Mutating a minibinder against Cerasicoccus gamma-glutamylcyclotransferase

The starting design was a 94-residue minibinder that sat against gamma-glutamylcyclotransferase from Cerasicoccus, mainly through its first two helices. Every structure and change in binding here was computed, and none was measured.

Target sequence: MLLHAMSSKSQPRVFVYGTLKPGGYYWHRFCEGRVSNILKAKVKGSLFALPLGYPALVTGDGWVQGYLLTLYDEAVLAGFDMLEDYDPDRCSSENEYERVEVSVYFEDGQAAGSAWAYVMELDRVNQQQGVIIANGDWDVDDPDTLPSLC

Starting binder: MITEEDIEFMREQLERSKGLSDENARRQLKRPVAAALIIYKNMEEYPDVAELARKVLEEKDLKKMESLYKELIELLEEVSKEEKKKKKKKKKKQ

Backbone model:
Amino acid sequence: MLLHAMSSKSQPRVFVYGTLKPGGYYWHRFCEGRVSNILKAKVKGSLFALPLGYPALVTGDGWVQGYLLTLYDEAVLAGFDMLEDYDPDRCSSENEYERVEVSVYFEDGQAAGSAWAYVMELDRVNQQQGVIIANGDWDVDDPDTLPSLC
Amino acid sequence: MITEEDIEFMREQLERSKGLSDENARRQLKRPVAAALIIYKNMEEYPDVAELARKVLEEKDLKKMESLYKELIELLEEVSKEEKKKKKKKKKKQ
């Protein structure tokens, strides 16, 4: 029996809701051809548009729409970490997002298991004057979802 | 390869950063630079892109980061022009 050779190879699952989802700015460069599965999904939380031009997920009540991706390997996940400015060995105050495990649901509400997601603390969202996206679904075709304060 | 559209996106991020705190301005600039680093870190032909991108990401002073970021834009513009010249030479050979 091949004990270590048969241990599960990591195909990390990541819930994406912003620039990394299908049609998003970074989809073609970092996801296309690097995922083995793509499913519409949702997670519990609230979604905010940031003045930086991309969204932030805050865990909690409510629903955030996105996609559950199964990544080919950990190298794809490391690329996501770099793009989202997450480093597990760095003080969390230095990270833009934190990568956490979340419960994922299919569109019909059935449990889809857990996956990674990139989240932001509510106080950091508020410090940036983030604006709630009421339907929990960030529009990839309008990346400037915060009208200018001008 | 980084396209002209990507370079314009980088210029737009620089403009968006100007209304932000220093910390948030740095975060705005880091994202497209991280994307460039991911794309170029394993390319043998353009090693200077990855090297400069790393310098931008490591810089803690916003004004120095902005200067390095603009240098990266200029470098990517030169890479784009070089790639266009390669395509022109291929067409003329045929």
């Amino acid at each position: 029996m091949l004990l270590h050779a048969m241990s599960s190879k990591s195909q990390p699952r990541v819930f994406v809701y912003g620039t990394l989802k299908p049609g998003g700015y970074y989809w073609h460069r970092f996801c296309e051809g690097r995922v083995s599965n793509i499913l519409k999904a949702k997670v519990k939380g609230s979604l905010f548009a940031l003045p930086l031009g991309y969204p932030a997920l805050v865990t909690g009540d409510g629903w955030v729409q996105g996609y559950l991706l199964t990544l080919y390997d950990e190298a794809v996940l490391a690329g996501f970490d770099m793009l989202e400015d997450y480093d597990p060995d760095r003080c969390s105050s230095e990270n833009e997002y934190e990568r956490v495990e979340v419960s994922v649901y299919f569109e019909d509400g059935q449990a889809a298991g857990s996956a990674w997601a990139y989240v932001m603390e509510l106080d950091r969202v508020n410090q940036q004057q983030g604006v709630i996206i009421a339907n929990g679904d960030w529009d990839v075709d309008d990346p400037d979802t915060l009208p200018s304060l001008c | 390869m980084i396209t002209e559209e990507d370079i314009e996106f980088m210029r737009e991020q620089l403009e968006r950063s100007k209304g932000l705190s220093d910390e948030n301005a740095r975060r705005q600039l880091k994202r497209p630079v991280a994307a460039a680093l991911i794309i170029y870190k394993n390319m043998e032909e353009y090693p200077d892109v990855a090297e400069l991108a790393r310098k931008v990401l490591e810089e803690k002073d916003l004004k120095k980061m902005e200067s390095l970021y603009k240098e990266l834009i200029e470098l990517l513009e030169e890479v784009s022009k070089e790639e266009k010249k390669k395509k022109k030479k291929k067409k003329k050979k045929q």

On the binder's helix 1, D6 and F9 met target Y25, and R16 paired with target D144. Helix 2 began with polar contacts, including R27 and K30 with target D85 and R31 with target E84. Farther along, it laid hydrophobic side chains against target F30 and M82. Below, residues belong to the binder unless marked as the target's.

In trial 1, the M1G mutant was predicted to bind more avidly than the starting design. This terminal residue hydrogen-bonded to target R29 through its backbone, which glycine could do as well as methionine, so the contacts didn't explain the gain. M1G became the current lead.

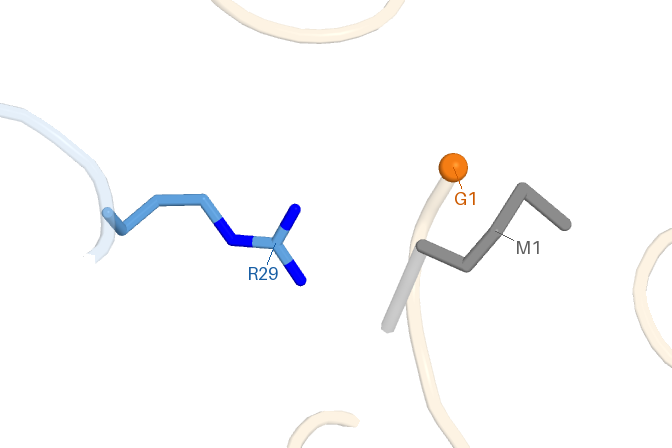
M1G beside target R29, with the old residue in gray, the new one in orange and the target's residues in blue. These views use one predicted model apiece and draw its polar contacts as dashes; the description keeps to bonds found in a majority of the models.

N24V greatly weakened predicted binding in trial 2. Both side chains rested against target L52 from helix 2, leaving no obvious cause. Valine may have cost something because it lacks asparagine's hydrogen-bonding amide and branches close to the backbone.

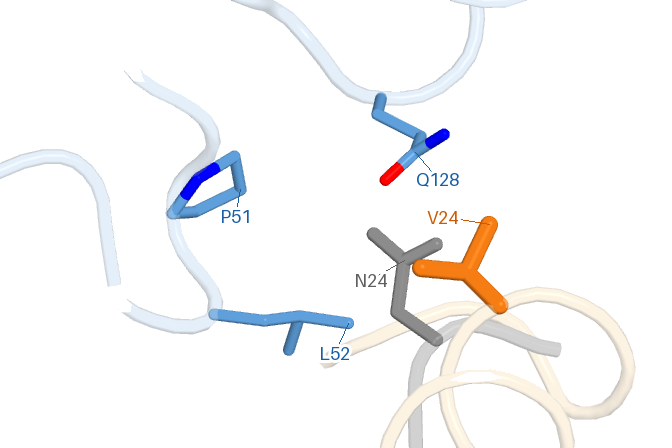
N24V with target P51, L52 and Q128.

I'd call R31E, trial 3, a heavy loser for predicted binding. The arginine had hydrogen-bonded to target T19, lain against target Y54 and formed a salt bridge with target E84. The mutant couldn't be placed reliably, but a shorter, negative side chain would presumably miss those partners and repel the target glutamate.

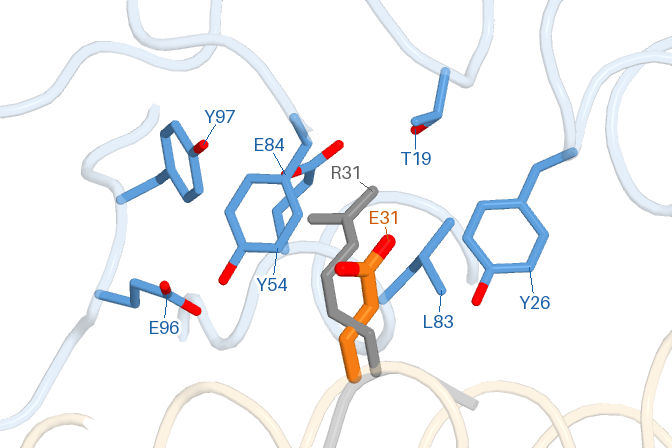
R31E among target T19, Y54, L83 and E84.

In our computational screen, trial 4's I39E was predicted to leave binding about unchanged. On helix 2, packing against target R29 gave way to a salt bridge with it, and R16 picked up target P147. However, G1 lost its hydrogen bond to target R29 and R16 its bridge to target D144, perhaps cancelling the benefit. The current lead stayed.

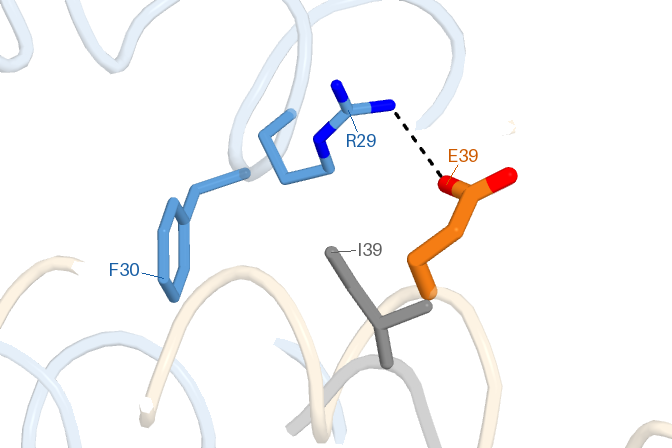
I39E with target R29 and F30.

The I38F mutant of trial 5 was expected to bind more avidly than the current lead. The helix 2 isoleucine had touched target F30, G79, M82 and L83. Phenylalanine traded target L83 for target R34 and kept the rest, so its broad ring probably covered this largely hydrophobic patch better. The current lead became M1G+I38F.

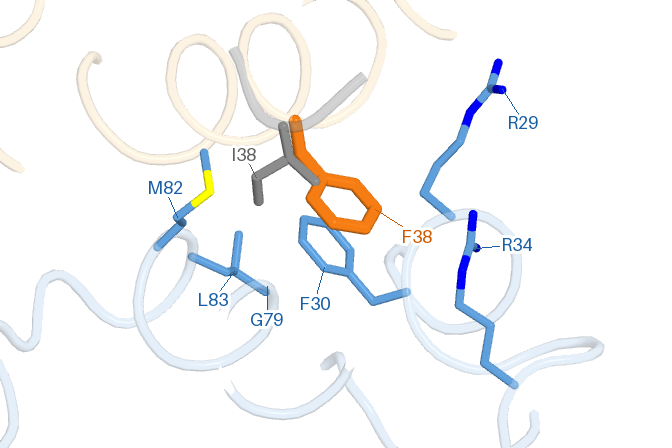
I38F among target F30, R34, G79, M82 and L83.

D6I sharply weakened modelled binding in trial 6. From helix 1, aspartate had made a hydrogen bond to target Y25 and a salt bridge to target R29. Isoleucine's side chain can form neither, which likely explained the drop, though there was no trustworthy structure to check.

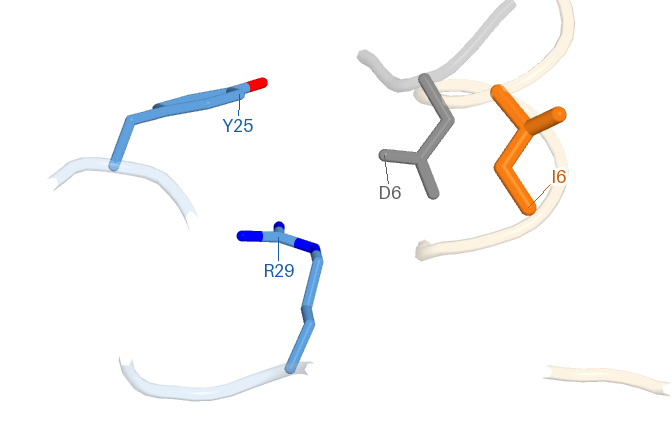
D6I with target Y25 and R29.

I'd call trial 7's L37F a predicted loser. This helix 2 position stayed against target M82, and A34 gained contact with that methionine, but F38 and K41 lost theirs. The new ring may have crowded its neighbours off a surface they shared.

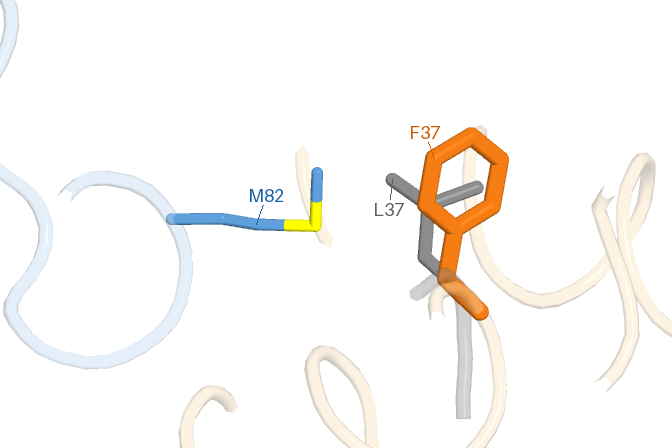
L37F beside target M82.

In trial 8, the screen predicted essentially unchanged binding for I2L. In the terminal loop, isoleucine had only grazed target R29, whereas leucine settled against it. A34 also gained target M82 while N24 lost target Q128, apparently an even trade, and the mutation wasn't kept.

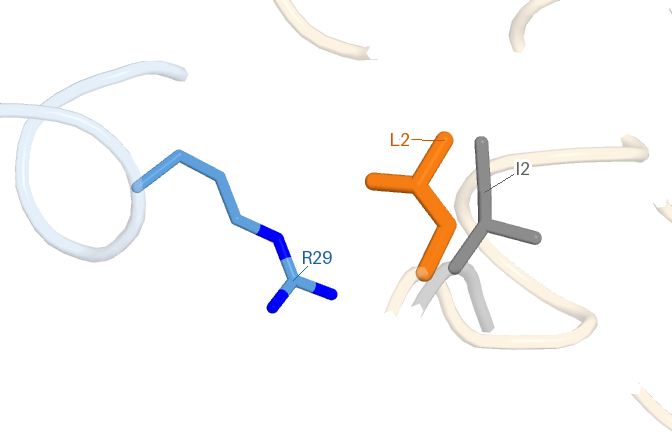
I2L beside target R29.

Trial 9's R27G mutant was predicted to bind far less avidly. Arginine had lain against target E96 and R124, despite sharing the latter's charge, while glycine hardly reached the surface. E23 gained a salt bridge to target R124, but K60 lost one to target E94. Lost packing, along with glycine's tendency to loosen helices, probably outweighed any relief from repulsion.

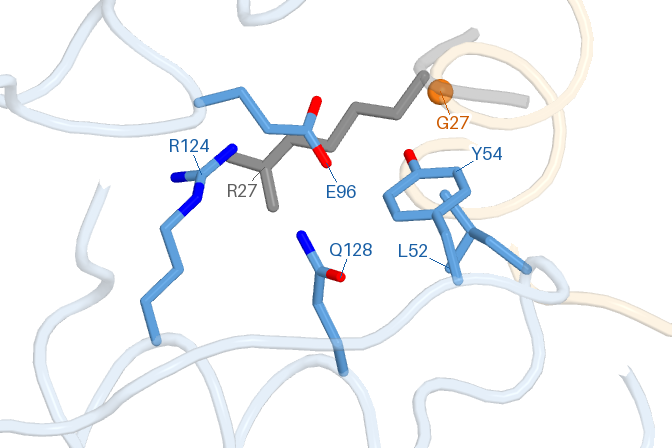
R27G with target L52, Y54, E96 and R124.

E5D left computed binding about the same in trial 10 and wasn't retained. Either acid merely brushed target Y25 from helix 1, so shortening the side chain while keeping its charge seemed to matter little.

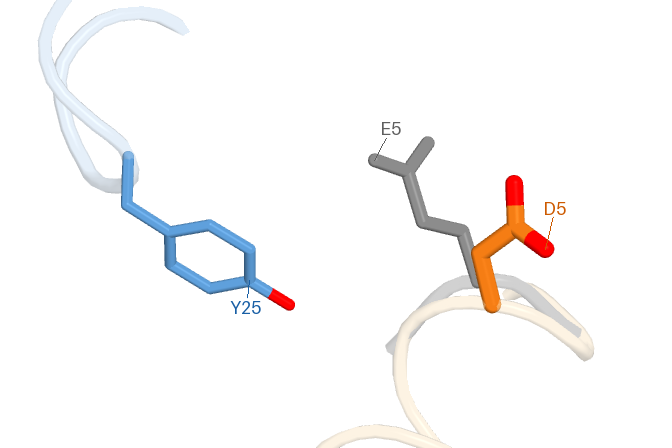
E5D beside target Y25.

Trial 11 repeated R31E, now on M1G+I38F, and I'd again call it a heavy predicted loser. Here arginine had engaged target T19, Y54, L83 and E84, and the mutant once more had no dependable placement. The ring at position 38 apparently couldn't compensate for the charge reversal.

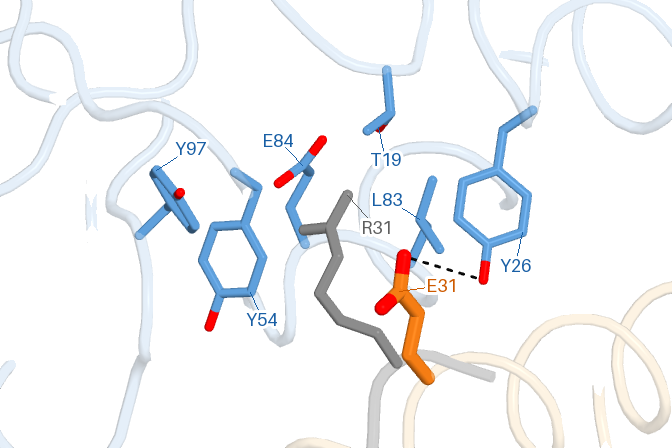
R31E with target T19, Y54, L83 and E84.

Our screen predicted no real change in binding for I2E in trial 12. Glutamate hydrogen-bonded to target H28 and lay against target R29 in a salt bridge. Meanwhile, G1 lost its bond to that arginine and K41 came off target M82. The new contacts seemed only to replace old ones, and I2 stayed.

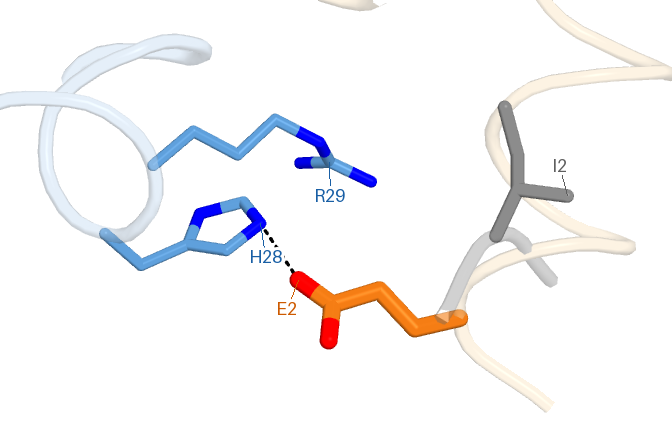
I2E with target H28 and R29, the old binder laid onto the new pose.

The E5T mutant in trial 13 was expected to bind less avidly than the current lead. Position 5 still just skimmed target Y25, but R16 lost its salt bridge to target D144. Since aspartate had been tolerated, the missing charge or threonine's branching may have shifted helix 1.

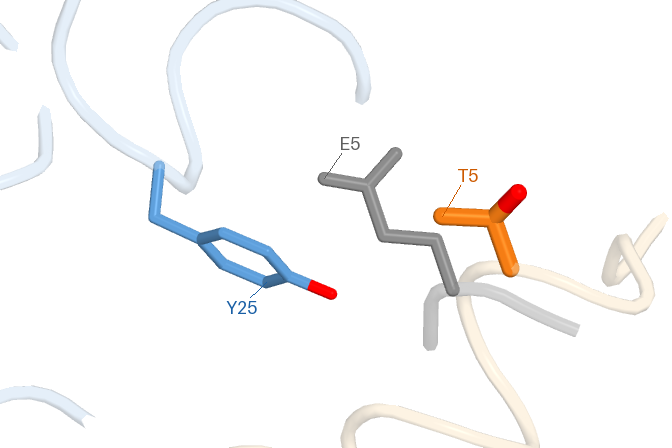
E5T beside target Y25.

F9I greatly weakened predicted binding in trial 14. Isoleucine kept contact with target Y25 and added target L149, yet R16 parted from target D144, N24 from target L52 and K41 from target M82. I suspect that a flat ring against the tyrosine helped seat the whole binder in a way isoleucine couldn't.

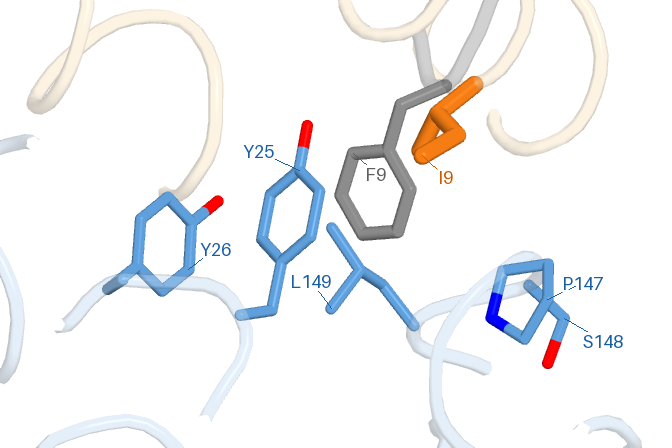
F9I with target Y25, Y26, P147 and L149.

I'd call Q28R, trial 15, neutral for predicted binding. Both residues leaned on target L52 from helix 2, and the added charge found no salt-bridge partner. Elsewhere, A34 gained target M82 and N24 lost target Q128. Either long side chain seemed adequate, and Q28 remained.

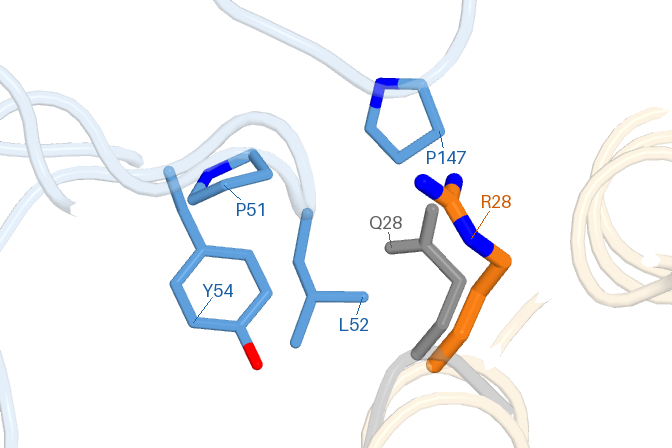
Q28R with target P51, L52, Y54 and P147.

In trial 16, the screen predicted much weaker binding for D6Y. Tyrosine packed against target Y25 and R29 but gave up aspartate's hydrogen bond and salt bridge. F9 and R31 gained contacts, while G1, R16 and N24 lost some. Together with D6I, this suggested that the site needed the small carboxylate and that bulk was no substitute.

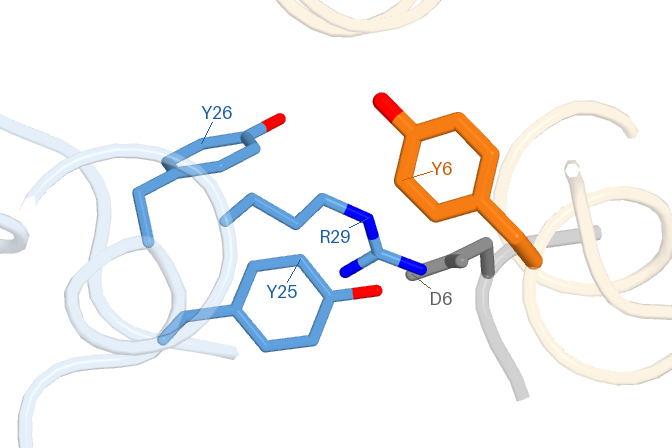
D6Y with target Y25, Y26 and R29.

Trial 17 revisited I39E on M1G+I38F, and this mutant was predicted to bind more avidly than the current lead. Glutamate again replaced packing with a salt bridge to target R29, but now no contacts were lost elsewhere, and F38 also came against that arginine. Only I38F distinguished this design from trial 4's, so the ring may have helped position target R29 for the acid. I39E was kept.

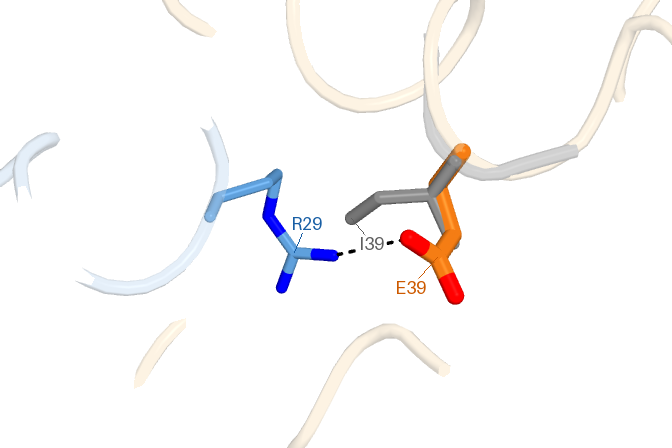
I39E beside target R29.

The best design overall was M1G+I38F+I39E, which had a confidently modelled interface and was predicted to bind far better than the start.

Final binder: GITEEDIEFMREQLERSKGLSDENARRQLKRPVAAALFEYKNMEEYPDVAELARKVLEEKDLKKMESLYKELIELLEEVSKEEKKKKKKKKKKQ

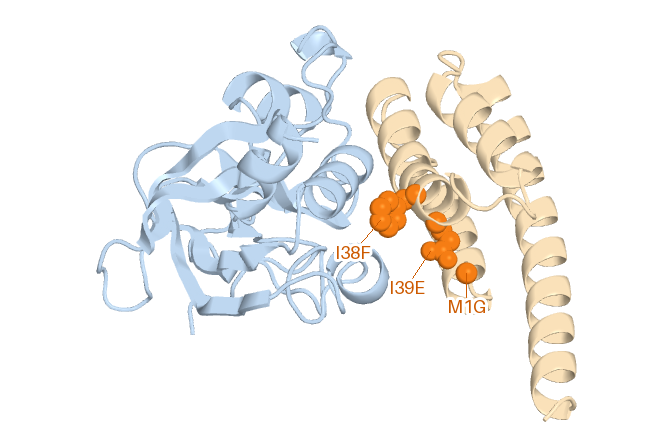
The final complex, with the target in pale blue, the binder in pale orange and the side chains changed from the start as orange spheres.

For this target, the predictions favored a set of polar anchors: a small acid at binder position 6 for target Y25 and R29, arginine at 31 for target T19 and E84, and arginine's long side chain at 27 against target E96. They also favored phenylalanine at 9 against target Y25 and at 38 over target F30, G79 and M82. Glutamate at 39 helped only with F38 present. Glycine at 1 and asparagine at 24 were preferred for less clear reasons, and positions 2 and 28 tolerated what was tried.

The changes to avoid, by these predictions, were charge reversal at 31, bulky uncharged residues at 6, glycine at 27, a further ring at 37, and the beta-branched residues tried at 5, 9 and 24. Any new contact was best judged alongside what it displaced, especially around target R29 and M82, which several binder residues shared.